# Reading a nanobody interface, swap by swap

The target, a bacterial SCP domain-containing protein: MLRLTNEARSVARTCGDTAYPAVPPVMGDGRLDAAADAHAVDMGTRAYFSHTSLDGRSPGDRITAAGYAWRTYGENIAAGYGSPGAVVQGWLASAGHCRNLMNPAFTQLGVGHADVPGSPYGDYWVQNFATPAA

The starting nanobody: EVQLVESGGGLVQAGGSLRLSCAASGFTFSINPVTWYRQAPGKEREWVAAIASRDYTDYADSVKGRFTISRDNSKNTVYLQMNSLKPEDTAVYYCNVEVIENLFDISDYWGQGTQVTVSS

This is the structural model for those sequences.
């Protein structure tokens, strides 16, 4: 997913009515990965789909709990897609998700995926974009 | 069109009980969590309780053991049973739902709120 995200960022595109130039690649981060993966698992195992965890935590709270001090963050989530390519294309087709993908303020990315058989959608995907405070 | 209507608020003495309702129209409660928030004057909105589609629930520490969230899918309604009420529970209570528009878009809907006032 990191490679596909950076491929999308490398091309100028319009997200809804907002034009973006090609933007620098984001770097992977293990703490952002941990936050994204845990949220994907929780959504599948506790049968919900939301940016807010069932315990009331925001994406920023989850990133902070993973040890990442953020200045800014963004989150994209998706469910029911069987491949990362399909997920990234789905996000690019949605104005708000596309704006997160193309946001030049983000410098790092964590990715999460959970395959939860018996859950409402089966597969859950999370992107946590961020820029460190320092 | 999605609409949420809270009801059941009012004035109650400390130690009393109230049951709040959140009735939905324009969608059915499904896999989307339904969440109660509250906001006292001059304070930030506080998360209170949530219920997921398979009746997984979670509560803020300040209300755990006193409040119970439940759902009646036949009436498309979520309830918050509030027992052992304290003056610090005084707030406007809001229900919130995030409705899945497709496999990745979420629309965020709020009711207008219902006032709960707990007198000492």
């Amino acid at each position: 997913m990191l490679r596909l995200t950076n491929e999308a960022r490398s091309v100028a595109r319009t997200c809804g009515d907002t034009a973006y130039p090609a933007v620098p690649p984001v770097m992977g981060d293990g703490r952002l990965d941990a936050a994204a993966d845990a949220h994907a698992v929780d959504m599948g195992t506790r049968a919900y789909f939301s940016h807010t965890s069932l315990d009331g935590r925001s994406p920023g709270d989850r990133i902070t709990a993973a040890g990442y001090a953020w200045r800014t963050y963004g989150e994209n989530i998706a469910a029911g897609y069987g491949s990362p390519g399909a997920v990234v294309q789905g996000w690019l087709a949605s104005a708000g998700h596309c704006r997160n993908l193309m946001n030049p303020a983000f410098t790092q990315l964590g990715v999460g995926h959970a395959d939860v058989p018996g859950s409402p959608y089966g597969d859950y995907w999370v992107q946590n974009f961020a820029t460190p405070a320092a | 069109e999605v609409q949420l209507v809270e009801s059941g608020g009012g004035l109650v003495q400390a130690g009393g009980s109230l049951r709040l309702s959140c009735a939905a129209s324009g969608f059915t409660f499904s896999i989307n969590p339904v969440t109660w928030y509250r906001q006292a004057p001059g304070k930030e909105r506080e998360w209170v309780a949530a219920i997921a589609s398979r009746d997984y629930t979670d509560y803020a520490d300040s209300v755990k053991g006193r409040f119970t969230i439940s759902r009646d899918n036949s009436k498309n309604t979520v309830y918050l049973q509030m027992n052992s009420l304290k003056p610090e529970d005084t707030a406007v209570y809001y229900c919130n739902v995030e409705v899945i528009e497709n496999l990745f878009d979420i629309s965020d809907y709020w009711g207008q709120g219902t006032q709960v006032t707990v007198s000492s």

The site spans the target's loop from Ala47 to Gly56, neighbouring Arg46, a strand and helix patch around Ala78 and Trp91, and the loop from Gly118 to Tyr121. Numbering runs sequentially along each chain, without an antibody scheme.

Every structure and change in binding here is computed, and none is measured. Each step swaps nanobody residues in the reference, the best design so far.

## CDR3 and CDR2 across the site

Q: What does methionine in place of Ile100 do?

A: It ranks higher and becomes the reference. Both side chains rest against the target's Phe49 and Tyr121. Flexible methionine may fit between those rings more comfortably, though the unchanged contacts don't settle why.

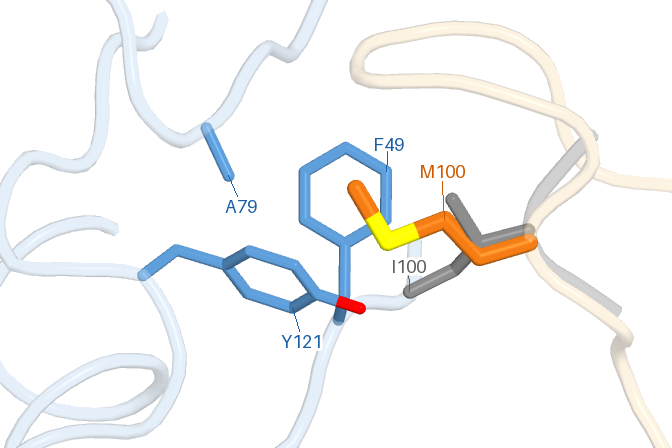
Methionine in place of Ile100 near Phe49 and Tyr121, with the old side chain gray, the new one orange and target residues blue. Dashes in these pictures mark polar contacts in a single prediction; the text follows the consensus of the predictions, so the two can differ.

Q: What about valine in place of Tyr56, with alanine in place of Asp58?

A: The predicted loss is large, and no reliable pose emerges. In the reference, Tyr56 leans on the target's Arg46 while Asp58 forms a salt bridge with it. Disturbing both may be too much, but their effects can't be separated.

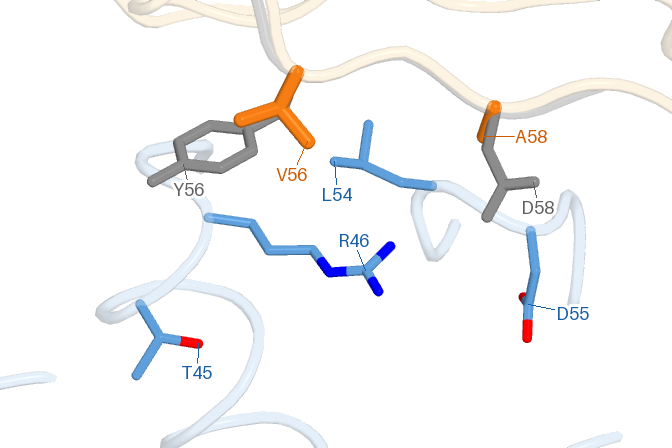
Valine in place of Tyr56 and alanine in place of Asp58, near target Arg46, Leu54 and Asp55.

Q: How does methionine in place of Ala50 fare?

A: It ranks far lower, with no trustworthy pose. Ala50 only grazes the target's Leu54, and there may be no room for a long side chain.

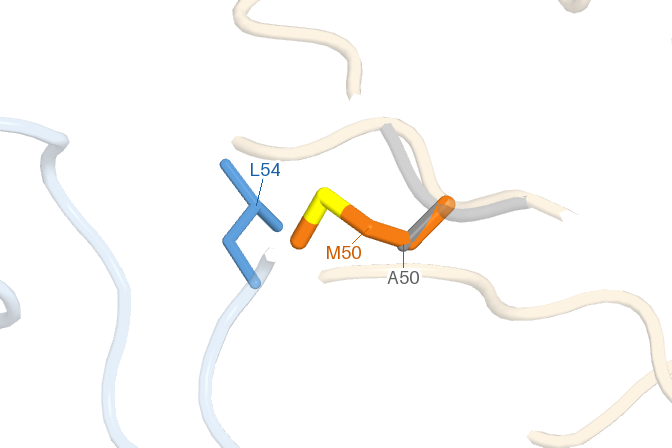
Methionine in place of Ala50, laid onto the reference's pose beside target Leu54.

Q: What follows from phenylalanine in place of Tyr56 and isoleucine in place of Phe104?

A: A predicted gain, so both swaps carry forward. Phe56 still lies against the target's Arg46. Ile104 keeps the target's Ala78, Tyr81, Gly90 and Trp91 as neighbours, and its backbone still hydrogen-bonds to His97, but packing against Ser94 and His97 goes. The nanobody's Leu103 also leaves Tyr81. These contacts don't explain the gain, and neither swap can claim it alone.

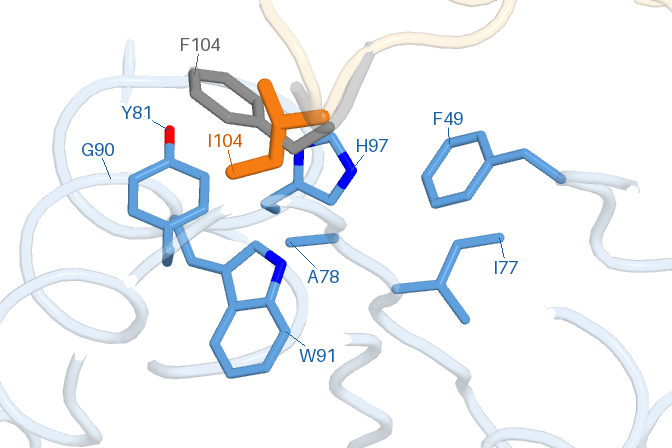
Isoleucine in place of Phe104, among target Ala78, Tyr81, Trp91 and His97.

## CDR2 and the target's Gly118 loop

Q: What happens with tryptophan in place of Arg54?

A: The design ranks far lower. Arg54 hydrogen-bonds to the backbone of the target's Gly118 and touches Pro120. Tryptophan meets Ala47, Ser119 and Pro120 but drops that bond, suggesting that added surface can't replace it.

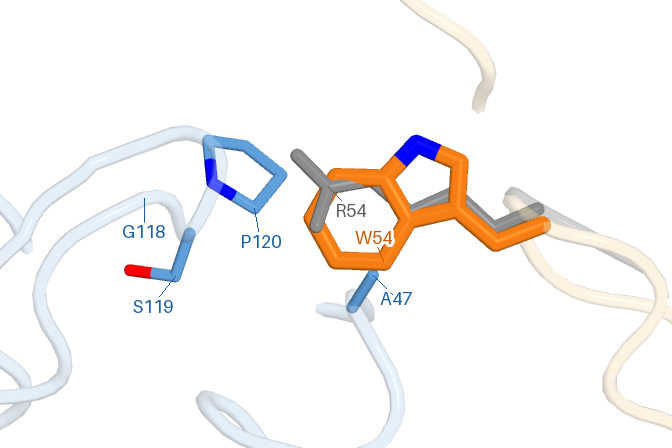
Tryptophan in place of Arg54, near target Ala47 and Gly118 to Pro120.

Q: And threonine in place of Ala50, with phenylalanine in place of Arg54?

A: The pair brings a large predicted loss. Thr50 adds a hydrogen bond to the target's Leu54 backbone, but Phe54 trades Gly118 and Pro120 for Ala47. The nanobody's Asp58 also loses its salt bridge. The missing Gly118 bond is again a suspect, though either swap could be responsible.

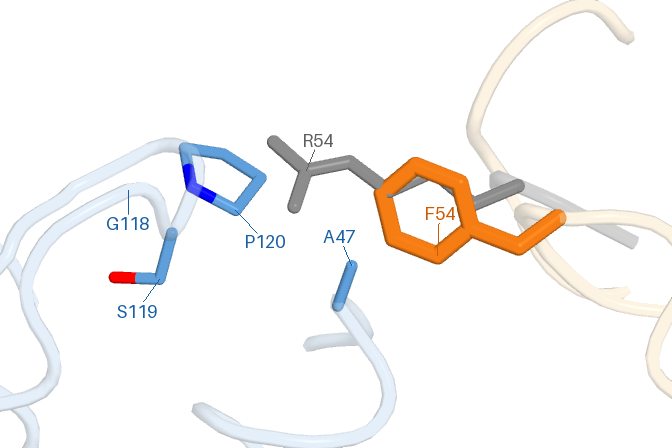
Phenylalanine in place of Arg54, near target Ala47, Gly118 and Pro120.

## The CDR3 tip

Q: Where does proline in place of Ile104 rank?

A: Far lower. Proline keeps the backbone bond to the target's His97 but lets go of Tyr81 and Gly90. Next door, the nanobody's Leu103 loses its backbone hydrogen bond with the target's Ala79. The rigid ring probably reshapes the tip.

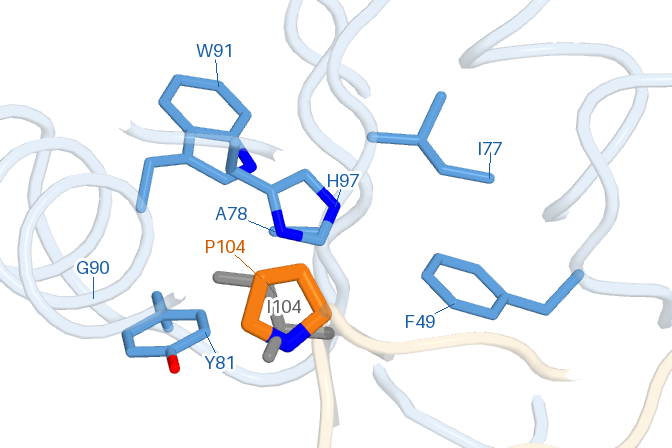
Proline in place of Ile104, among target Ala78, Tyr81, Trp91 and His97.

## Around the target's Arg46 to Leu54

Q: What does serine in place of Phe56 change?

A: The ranking is about level, so Phe56 stays. Serine still touches the target's Arg46, and the nanobody's Thr57 backbone gains a hydrogen bond to that arginine. A ring appears optional here.

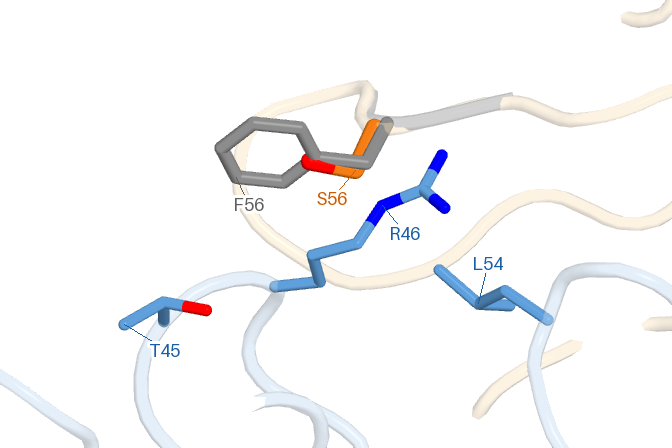
Serine in place of Phe56, near target Thr45, Arg46 and Leu54.

Q: How about alanine in place of Ser53?

A: It ranks much the same, and the reference stands. Serine hydrogen-bonds to the backbone of the target's Ala47. Alanine sits against that residue and bonds through its own backbone, which may make the hydroxyl dispensable.

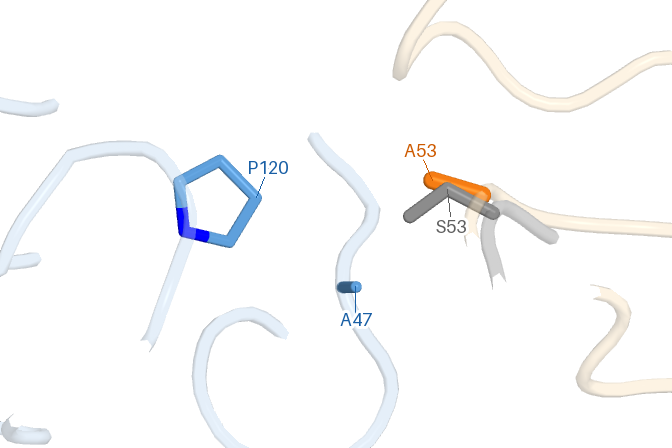
Alanine in place of Ser53, near target Ala47 and Pro120.

Q: What comes of isoleucine in place of Pro33?

A: A large predicted gain makes this the new reference. Proline in this CDR1 position rests on the target's Tyr48, whereas isoleucine reaches Leu54, a natural hydrophobic partner. CDR3 also settles closer, with Leu103 against the target's Ala79 and Tyr81, and Ile104 against His97. The benefit may therefore extend beyond the swapped residue.

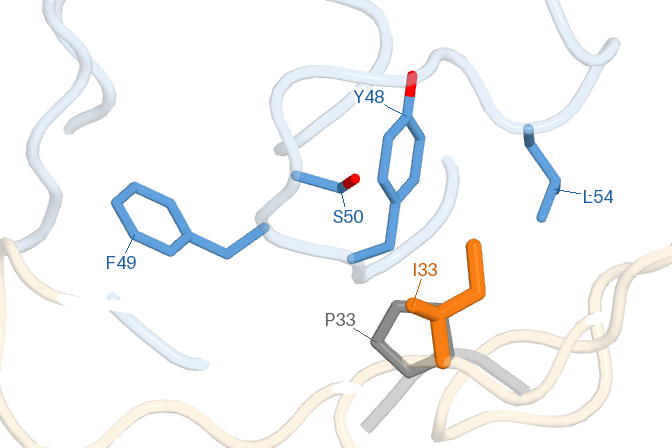
Isoleucine in place of Pro33, near target Tyr48, Phe49 and Leu54.

Q: What about tyrosine in place of Phe56, glycine in place of Asp58 and leucine in place of Ile106?

A: Together they rank about even, and none is kept. Tyr56 stays on the target's Arg46, Gly58 gives up the salt bridge, and Leu106 holds Phe49 but not Ser50. New hydrogen bonds may compensate, from the nanobody's Thr57 backbone to Arg46 and from its Asp105 to the target's Ser94. In this combination, the salt bridge seems expendable.

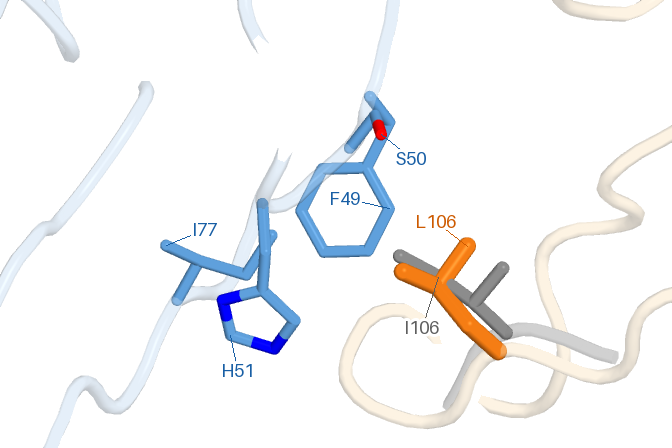
Leucine in place of Ile106, near target Phe49, Ser50 and Ile77.

Q: How do tyrosine in place of Asp58 and aspartate in place of Glu98 fare?

A: They rank far lower and yield no dependable pose. In the reference, Asp58 pairs with the target's Arg46, and Glu98 hydrogen-bonds to its Ser50. Tyrosine may crowd the site, or the shorter aspartate may fall short of Ser50.

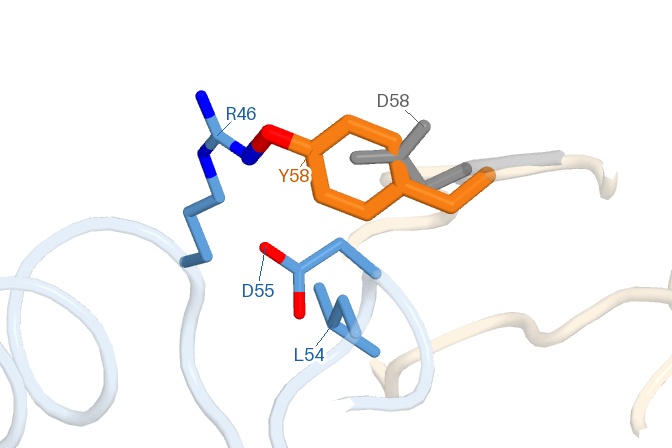
Tyrosine in place of Asp58, near target Arg46, Leu54 and Asp55.

## The target's Ala79 strand and Phe49

Q: What does tyrosine in place of Leu103 do?

A: The prediction hardly moves, so leucine remains. Tyrosine stops packing against the target's Ala79 and Tyr81, but keeps Tyr121 and the backbone bond with Ala79.

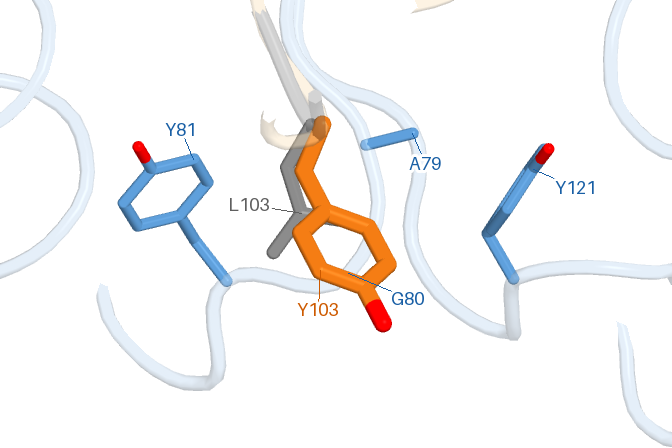
Tyrosine in place of Leu103, near target Ala79, Tyr81 and Tyr121.

Q: What results from serine in place of Phe29, threonine in place of Asn32 and glycine in place of Ala52?

A: The trio ranks higher and becomes the reference. Position 29 has no lasting target contact either way. Thr32, like asparagine, lies against the target's Phe49 and hydrogen-bonds to its backbone. Ala52 rests on the target's Leu54, while glycine merely brushes Ala47, Tyr48 and Leu54. Elsewhere, the nanobody's Ile106 gains the target's Ile77, and Leu103 stops packing against Ala79 and Tyr81. The contacts single out no cause.

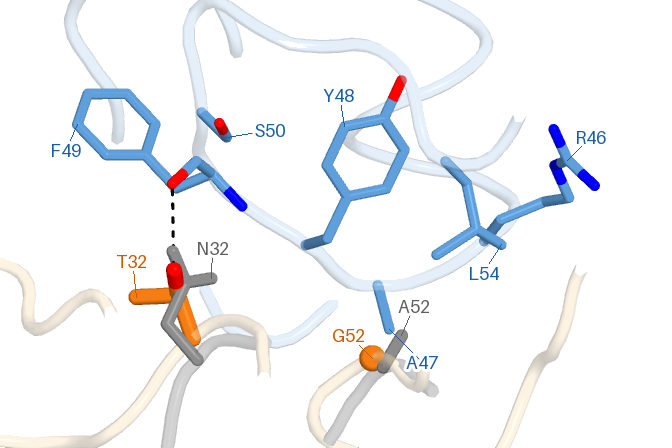
Threonine in place of Asn32 and glycine in place of Ala52, near target Ala47, Tyr48, Phe49 and Leu54.

Q: And asparagine in place of Leu103?

A: There is no clear predicted change, and Leu103 stays. Asparagine leaves the target's Tyr121 and adds a side-chain hydrogen bond to the Ala79 backbone. Leucine, tyrosine and asparagine all keep the backbone-to-backbone bond there, which likely matters more than the side chain.

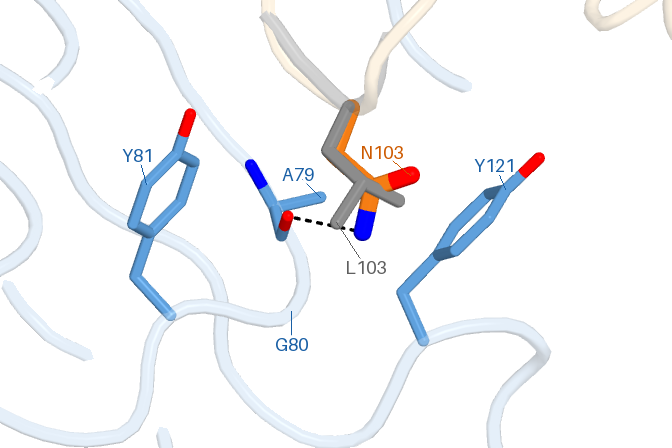
Asparagine in place of Leu103, near target Ala79, Tyr81 and Tyr121.

Q: What does leucine in place of Ile106 do alone?

A: It roughly ties, leaving the reference unchanged. Leucine keeps the target's Phe49 and Ser50 but loses Ile77, apparently at little cost.

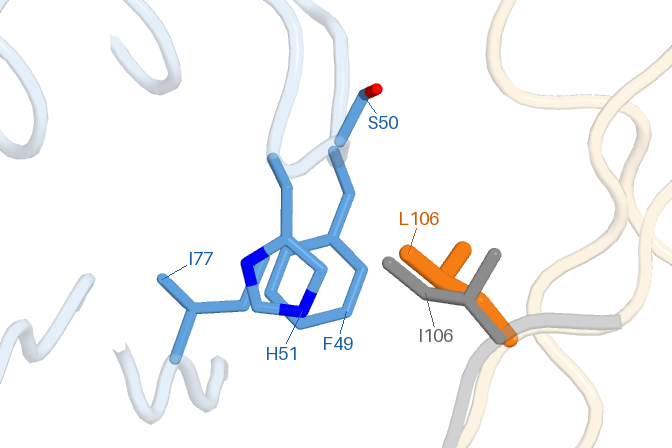
Leucine in place of Ile106, near target Phe49, Ser50 and Ile77.

## The whole interface

The best design overall: EVQLVESGGGLVQAGGSLRLSCAASGFTSSITIVTWYRQAPGKEREWVAAIGSRDFTDYADSVKGRFTISRDNSKNTVYLQMNSLKPEDTAVYYCNVEVMENLIDISDYWGQGTQVTVSS

It carries Ser29, Thr32, Ile33, Gly52, Phe56, Met100 and Ile104, and ranks far higher than the start, with a confidently predicted interface.

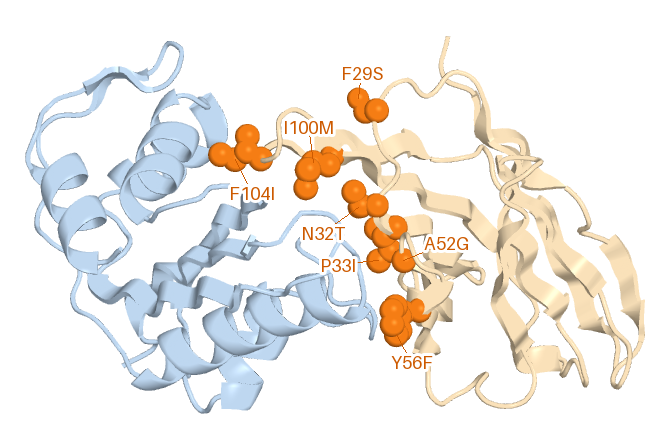
The final complex, with the target pale blue, the nanobody pale orange and side chains that differ from the start as orange spheres.

The predictions favor hydrophobic side chains at three nanobody positions: isoleucine at 33 against the target's Leu54 and Tyr48, methionine at 100 against Phe49 and Tyr121, and isoleucine at 104 against the Trp91 patch, though that swap arrives with a partner. Either isoleucine or leucine serves at 106.

They also favor keeping Arg54's bond to the target's Gly118 and position 103's backbone bond with Ala79. Asp58 facing the target's Arg46 and Glu98 facing its Ser50 are reasonable defaults, but neither is tested alone. Positions 53, 56 and 103 tolerate some variety.

The predictions argue against methionine at 50, aromatic rings at 54, proline at 104, and changing Asp58 to alanine alongside Val56 or to tyrosine alongside Asp98.